# Interface changes in an antibody Fv modelled against a DUF1798 family protein

Target, a DUF1798 family protein from Bacillaceae: MNNNDLEKYTKELVFYTEESYQRYFELMEDESINYDFFEVVKPYADKVKDVADEWKNIATIWIKEEKPKYLHLIQIETTYDHILSFTVSGFYRDTKQKRFKDTYQSILYVLNQIVEK

Starting antibody Fv: VH: EVKLVESGGGLVQPGGSLSLSCAASGFTFSDYTMTWVRQPPGKALEWLALIRDKAYGETTEYSASVKGRFTISRDNSQSILYLQMNALRAEDSATYYCTRDIKSPSDKEYWGQGTTLTVSS VL: DIQMTQSPASLSVSVGETVTITCRATKNIGIQVAWYQQKQGRSPQLLVYAAFILLDGVPSRFSGSGSGTQFSLRINSLQSEDFGNYYCQHHGLKRRTFGGGTKLEIK

Predicted complex (target, then binder):
């Protein structure tokens, strides 16, 4: 595994995080939108999990080797969990808006530290 | 190799109609959002419409400039994207591109070479 | 209806210089901005997504920044192949509105 793989997977997770953020607010603005669990939500969540699993493995190694000043192993694990829950919760209107925005910012803080390194 | 080839452009009188097609190959067409973009000679790019992939119900969105006049559609069995254009005006004269949207930053966005529509009397 | 106002409309610069192109959205669009390069007689090519993510194969001398309503594309140490037209785009789920473009010319 090399730094190009870490950058690759991190960019993919930024993409999914941003897409989920956009989706939630478009959903909240358009009551006609409904996302089928088996056709849409589950395949999306599975795709995100595949990338997040690879990202978590590579990012964990990177943290241990490079010891970046503002990032710690617990933030990798927490961000992994947040990405998985965030990208599913963005499909549903009953997701609380403030919590959703806060989680978005928390995810991007960590991912941006890795992209900008 | 991913390939997009537009066809159906030509010369049309104002008020006329024309259908464009975009033949797609080298990828699973039904998995991708597709768009139409145009560019008048020497002018800016203008997004016209998108049609979502099969999993998202192939739902459509249109720019205000063409809504009600243009219709985007897709034939997933033949891997063809369409743009039906009605009530054509001189300002619709442009090169028309089909595009395949990205699904991730490691993916590529593909554009065709374009097909040219001229609306004049 | 979101509009993207791009500036400047044109730039005349020399190889080796650094340029910044800006784009303003008429409302807050977060980081939903893409940047494109179009060389004379060719189809556009996506350079940047989500305001700051360079696509694979894009040289590192390109960088994107901004959020909310103000966005920038910076090109360090211009090369001869960088001359052409540049477009910002609101890259949303429902709308894909382009800016008016910036023509980057050799001085």

The prefixes H: and L: mark the binder's heavy and light chains, each numbered sequentially; unprefixed residues belong to the target. All structures and outcomes came from computation, and none was measured experimentally.

The site was largely helical. In the starting model, CDR-H3 and the light-chain framework met Phe15, while CDR-L2 lay against Lys11, Val14, Asn112 and Val115. CDR-L1 and CDR-L3 followed the polar stretch from Glu18 to Asp30, and CDR-H2 reached Arg23 and the loop residues Tyr35 and Val40. The starting design served as the first running best.

## 1. H:Ser104→Ile and H:Pro105→Lys

In CDR-H3, H:Ser104 grazed Phe15, and H:Pro105 rested against Lys11, Glu12 and Phe15. Changing both was predicted to hurt binding severely. The candidate could not be placed reliably on the target. Losing proline's rigid ring and bringing a positive charge near Lys11 were possible causes.

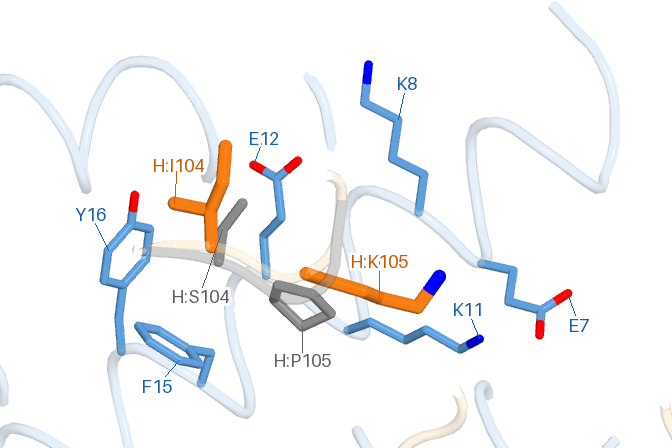
H:Ser104→Ile and H:Pro105→Lys laid onto the earlier pose near Lys11, Glu12 and Phe15, with old side chains gray, new ones orange and target residues blue. In every panel, a dashed line is a polar contact in that particular model; the text counts only contacts that most of the models share.

## 2. H:Lys103→Gln

H:Lys103, also in CDR-H3, made only marginal contact with Phe15 and Tyr16. The glutamine variant gained predicted affinity and became the running best. Its local contacts remained marginal and did not explain the gain. Elsewhere, H:Arg52 formed a salt bridge with Glu26 while L:Lys94 lost one with Asp30, so removing the charge may have acted indirectly.

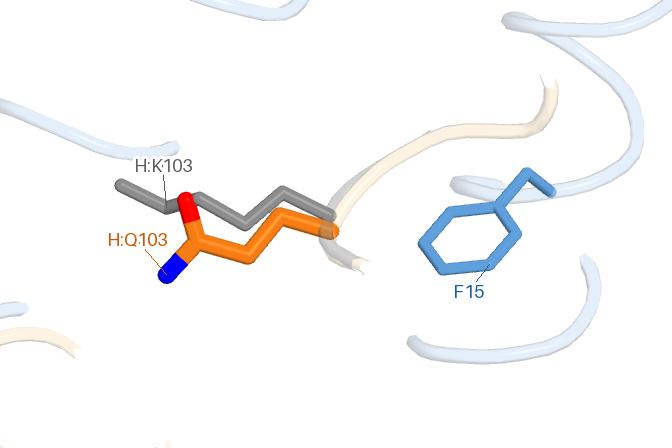
H:Lys103→Gln beside Phe15.

## 3. H:Ile102→Phe and H:Ser106→Asn

Within CDR-H3, H:Ile102 lay against Phe15, and H:Ser106 brushed Glu12. The computed verdict on this pair was much poorer binding. No dependable pose emerged. Both replacements were larger and may have crowded the loop against the helix.

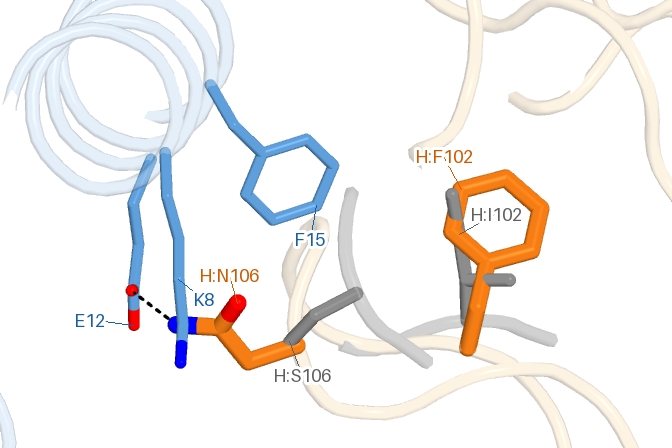
H:Ile102→Phe and H:Ser106→Asn near Lys8, Glu12 and Phe15.

## 4. H:Pro105→Ser and L:Phe52→Trp

H:Pro105 spanned Lys11, Glu12 and Phe15, while L:Phe52 in CDR-L2 contacted Asn112. For predicted binding, these changes were very harmful. The serine kept Lys11 and hydrogen-bonded to Glu12 but lost Phe15; the tryptophan met Val14 and Val115 instead of Asn112. As in candidate 1, the proline's shape may have been missed, although the tryptophan could also have been responsible.

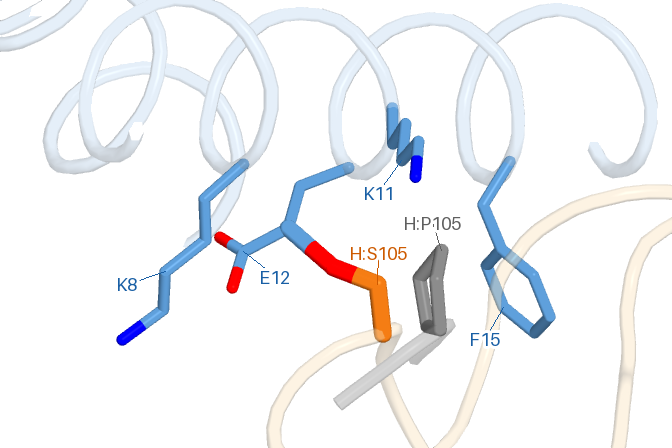
H:Pro105→Ser among Lys8, Lys11, Glu12 and Phe15.

## 5. L:His91→Leu and L:Lys94→Arg

In CDR-L3, L:His91 lay at the fringe of Gln22, and L:Lys94 leaned on Glu26 with a backbone hydrogen bond. The pair was expected to weaken binding. Leucine remained peripheral, and arginine kept the Glu26 contact without the hydrogen bond. That loss, or a nonpolar side chain in polar surroundings, may have contributed.

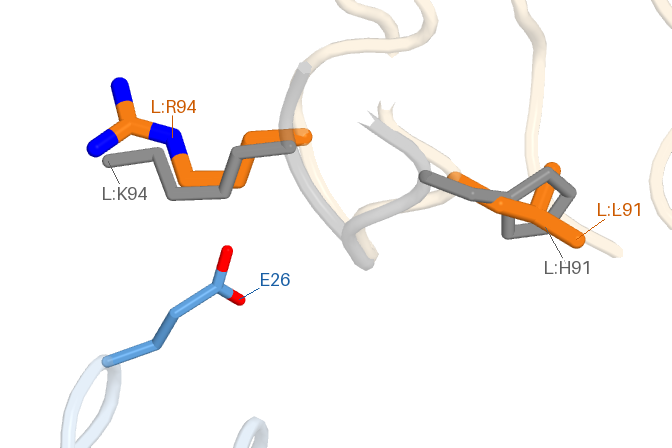
L:His91→Leu and L:Lys94→Arg, with Glu26.

## 6. L:Gln32→Ile and L:Leu93→Phe

L:Gln32 in CDR-L1 contacted Gln22. L:Leu93 in CDR-L3 nestled against Gln22, Arg23 and Glu26, with a backbone hydrogen bond to Gln22. This variant lost much of its predicted affinity, and its placement was uncertain. Removing a polar amide beside Gln22 or introducing a bulky ring there could have disturbed the fit.

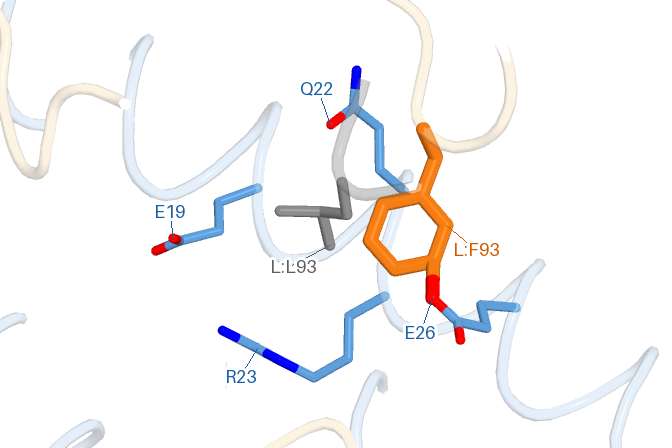
L:Leu93→Phe near Glu19, Gln22, Arg23 and Glu26.

## 7. H:Ser104→Ala and L:Leu54→Phe

H:Ser104 skimmed Phe15, and L:Leu54 in CDR-L2 hydrogen-bonded to Lys11 through its backbone. The modelled verdict was a large decline in binding. Alanine lightly touched Phe15 and Tyr16, and phenylalanine retained the backbone bond, so the contacts did not account for the result.

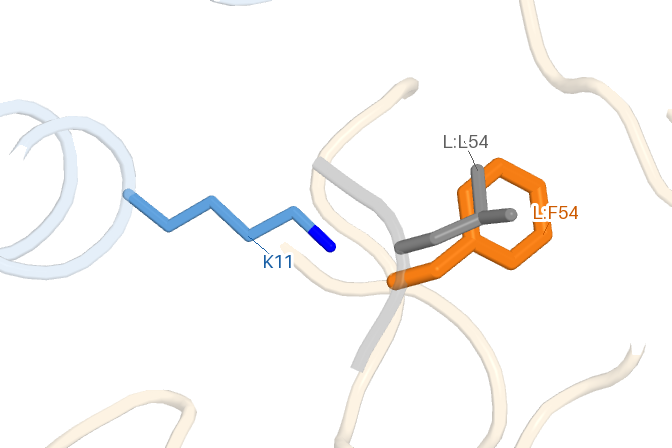
L:Leu54→Phe beside Lys11.

## 8. L:Gly92→Tyr and L:Lys94→Asp

In CDR-L3, L:Gly92 only just reached Gln22, while L:Lys94 held its contact and backbone bond with Glu26. For expected binding, the pair was strongly detrimental. The model offered no trustworthy arrangement. Aspartate may have been repelled by Glu26, and tyrosine may have demanded space or backbone geometry that glycine did not.

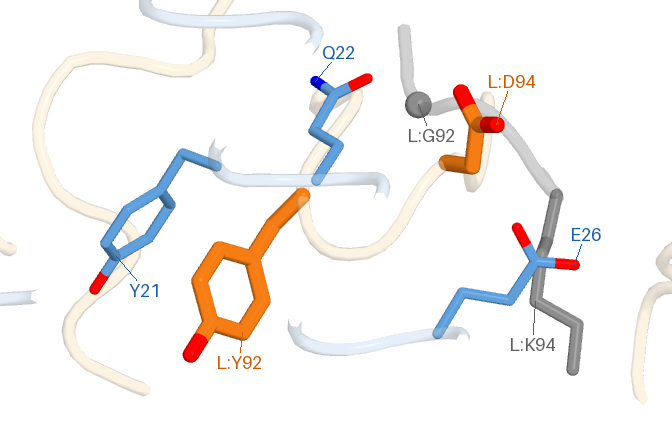
L:Gly92→Tyr and L:Lys94→Asp near Tyr21, Gln22 and Glu26.

## 9. H:Tyr56→Leu and L:Leu54→Tyr

H:Tyr56 in CDR-H2 sat against Tyr35 and Val40, and the backbone of L:Leu54 bonded to Lys11. These changes were computed to impair binding greatly. The new leucine kept only Tyr35, the backbone bond survived, and L:Phe52 gained contact with Val115. Together with candidate 7, this suggested that L:54 accommodated aromatic rings poorly, though neither candidate isolated that change.

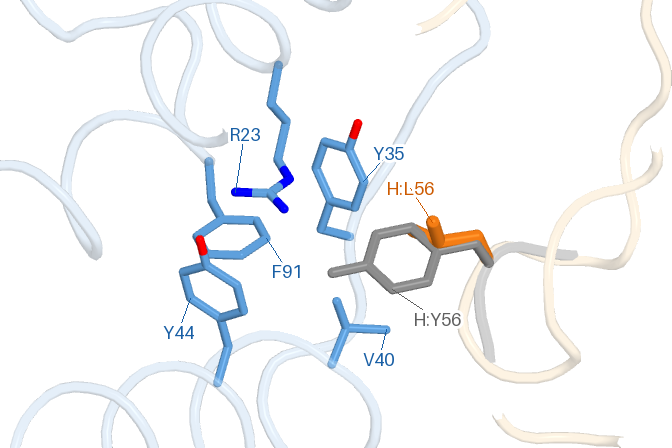
H:Tyr56→Leu near Arg23, Tyr35, Val40, Tyr44 and Phe91.

## 10. H:Tyr56→Ile and L:Tyr49→Ile

H:Tyr56 contacted Tyr35 and Val40, while the framework residue L:Tyr49 pressed against Phe15. The double variant gained predicted affinity and became the running best. Both isoleucines touched their partners only lightly, so added contact was not the explanation. A smaller side chain at either position may have let the rest of the interface settle better.

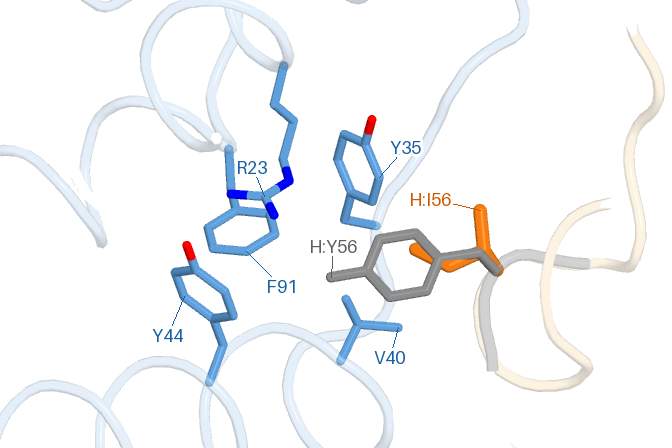
H:Tyr56→Ile near Arg23, Tyr35, Val40, Tyr44 and Phe91.

## 11. L:Gln32→Arg and L:Phe52→Met

L:Gln32 lay against Gln22, and L:Phe52 now covered Val14 and Val115. The computed verdict was far weaker binding. Arginine kept Gln22 and added a salt bridge to Glu18, whereas methionine left both valines and merely grazed Asn112. The new charge pair apparently could not offset lost hydrophobic contact or a poorer fit at L:32.

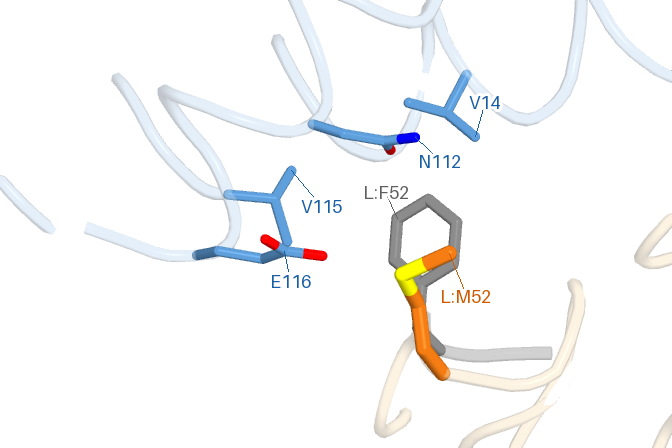
L:Phe52→Met near Val14, Asn112, Val115 and Glu116.

## 12. L:Ile49→Tyr

This change restored the original framework residue where L:Ile49 had only slight contact with Phe15. For predicted binding, the reversal was harmful. Tyrosine again lay firmly against Phe15, yet the closer contact brought no benefit. This single change supported isoleucine's role in candidate 10, perhaps because it left more room beside a ring that CDR-H3 also contacted.

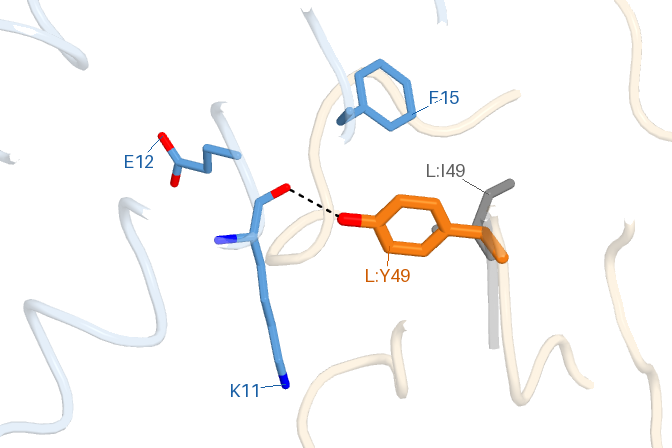
L:Ile49→Tyr near Lys11, Glu12 and Phe15.

## 13. H:Ser104→Glu and H:Ser106→Ala

H:Ser104 brushed Phe15 and Tyr16, and H:Ser106 lay at the edge of Glu12. Replacing both was predicted to damage binding badly. No convincing complex was obtained. An added negative charge near Glu12, or the loss of hydroxyls that shaped the loop, could have been responsible.

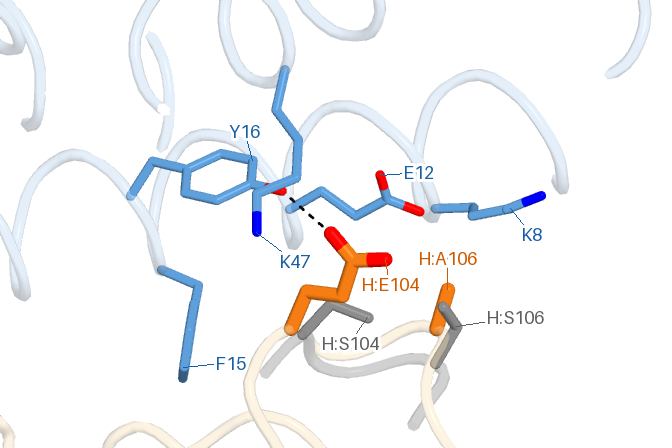
H:Ser104→Glu and H:Ser106→Ala near Glu12, Phe15, Tyr16 and Lys47.

## 14. L:Gly92→Asp and L:Leu93→Phe

L:Gly92 bordered Gln22, while L:Leu93 contacted Gln22 and Arg23 and made its backbone bond to Gln22. The variant suffered a large loss of modelled affinity, with no reliable pose. As in candidates 6 and 8, enlarging these CDR-L3 residues may have distorted the loop, and aspartate also brought negative charge toward an acidic stretch.

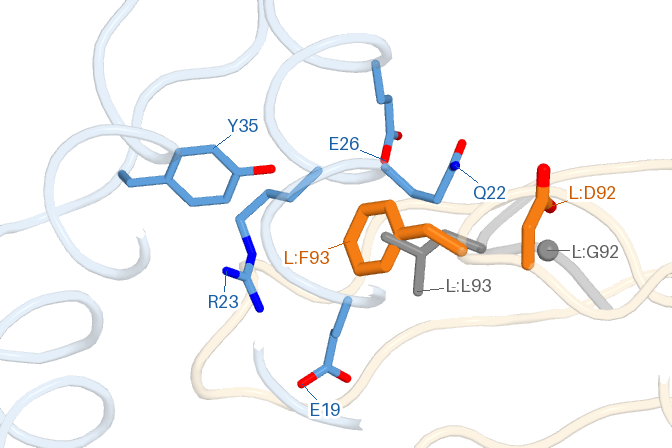
L:Gly92→Asp and L:Leu93→Phe near Glu19, Gln22, Arg23 and Glu26.

## 15. L:Gln32→Leu

L:Gln32 rested against Gln22. The predicted verdict on leucine was sharply worsened binding, and the binder's position became uncertain. This single change showed that the model was sensitive to L:32. Considered with the isoleucine and arginine candidates, it suggested that a neutral, polar side chain suited the surroundings of Gln22.

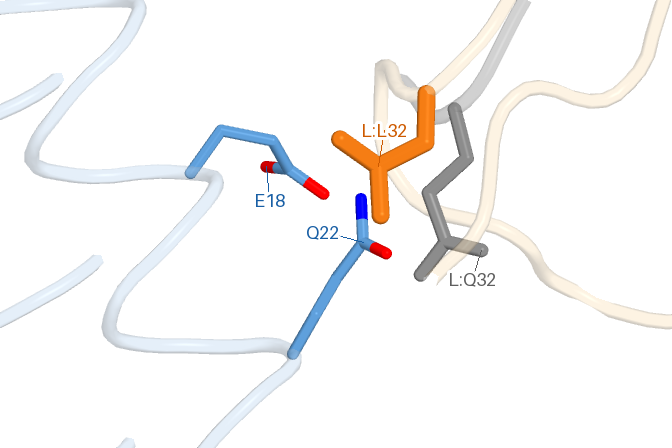
L:Gln32→Leu laid onto the earlier pose beside Glu18 and Gln22.

## 16. L:Leu93→Ile and L:Lys94→Arg

L:Leu93 contacted Gln22 and Arg23, with its backbone bonded to Gln22, and L:Lys94 touched Glu26. For computed binding, these conservative changes were highly unfavorable. Those contacts all persisted, and isoleucine also reached Glu26, leaving the loss unexplained. Arginine at L:94 had also appeared in the weaker candidate 5, but was never tested alone.

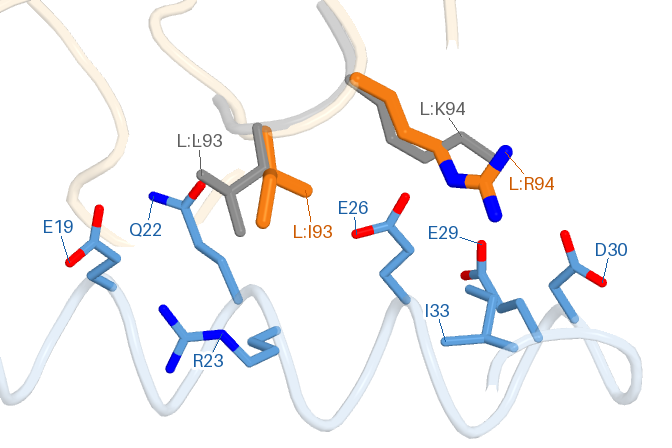
L:Leu93→Ile and L:Lys94→Arg near Gln22, Arg23, Glu26 and Asp30.

## 17. H:Ile56→Tyr and L:His91→Arg

H:Ile56 only skimmed Tyr35 and Val40, and L:His91 was peripheral to Gln22. The pair was predicted to help binding and became the running best. The restored tyrosine again lay against Tyr35 and Val40, arginine stayed peripheral, and H:Ser106 gained a hydrogen bond to Glu12. Fuller contact with the target loop or positive charge near the acidic helix may have helped, but the two changes were not separated.

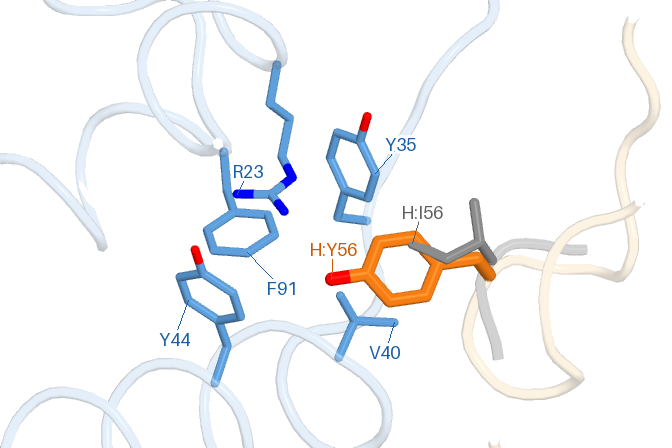
H:Ile56→Tyr near Arg23, Tyr35, Val40, Tyr44 and Phe91.

## The final design

The best design overall was candidate 17: VH: EVKLVESGGGLVQPGGSLSLSCAASGFTFSDYTMTWVRQPPGKALEWLALIRDKAYGETTEYSASVKGRFTISRDNSQSILYLQMNALRAEDSATYYCTRDIQSPSDKEYWGQGTTLTVSS VL: DIQMTQSPASLSVSVGETVTITCRATKNIGIQVAWYQQKQGRSPQLLVIAAFILLDGVPSRFSGSGSGTQFSLRINSLQSEDFGNYYCQHRGLKRRTFGGGTKLEIK

It differed from the start by H:Lys103→Gln, L:Tyr49→Ile and L:His91→Arg, with H:56 back at tyrosine. Its predicted binding was far better than that of the starting design, and its interface was modelled with confidence.

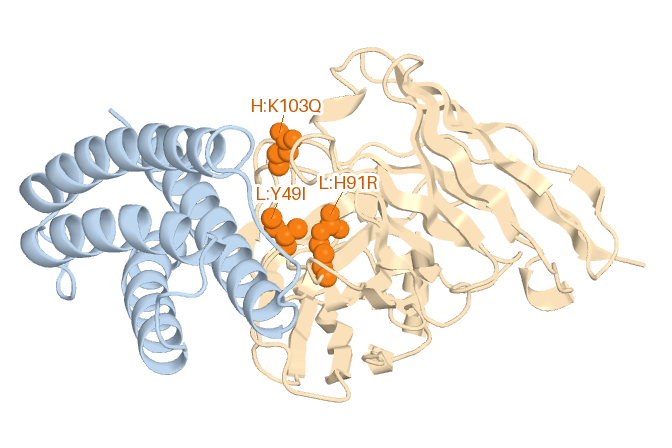
The final complex, with the target pale blue, the binder pale orange and side chains that differ from the start as orange spheres.

## What the predictions favored against this target

Around Phe15, the predictions favored compact nonpolar side chains: H:Ile102, H:Pro105 and L:Ile49, which lay against the ring in the final model. Neutral glutamine was preferred to lysine at H:103, and the small hydroxyl of H:Ser106 bonded to Glu12. In CDR-L2, L:Phe52 covered Asn112 and Val115, L:Ile53 met Lys11, Val14 and Val115, and the backbone of L:Leu54 held Lys11.

Along the polar stretch, the favored design placed L:Ile31 against Glu18, the amide of L:Gln32 against Gln22, and L:Leu93 against Glu19, Gln22 and Arg23, with a backbone bond to Gln22. It also carried arginine at L:91 and the aromatic H:Tyr56 against Tyr35 and Val40. H:Arg52 paired with Glu26, although nearby H:Glu61 remained an untested source of repulsion.

The clearest things to avoid, each tested singly, were leucine at L:32 and tyrosine at L:49. Paired changes also argued, less conclusively, against aromatics at L:54 and L:93, added acidic residues in CDR-H3 or CDR-L3, and replacing H:Ser104, H:Pro105, L:Phe52, L:Gly92 or L:Lys94. An extra salt bridge or closer packing did not by itself ensure better predicted binding.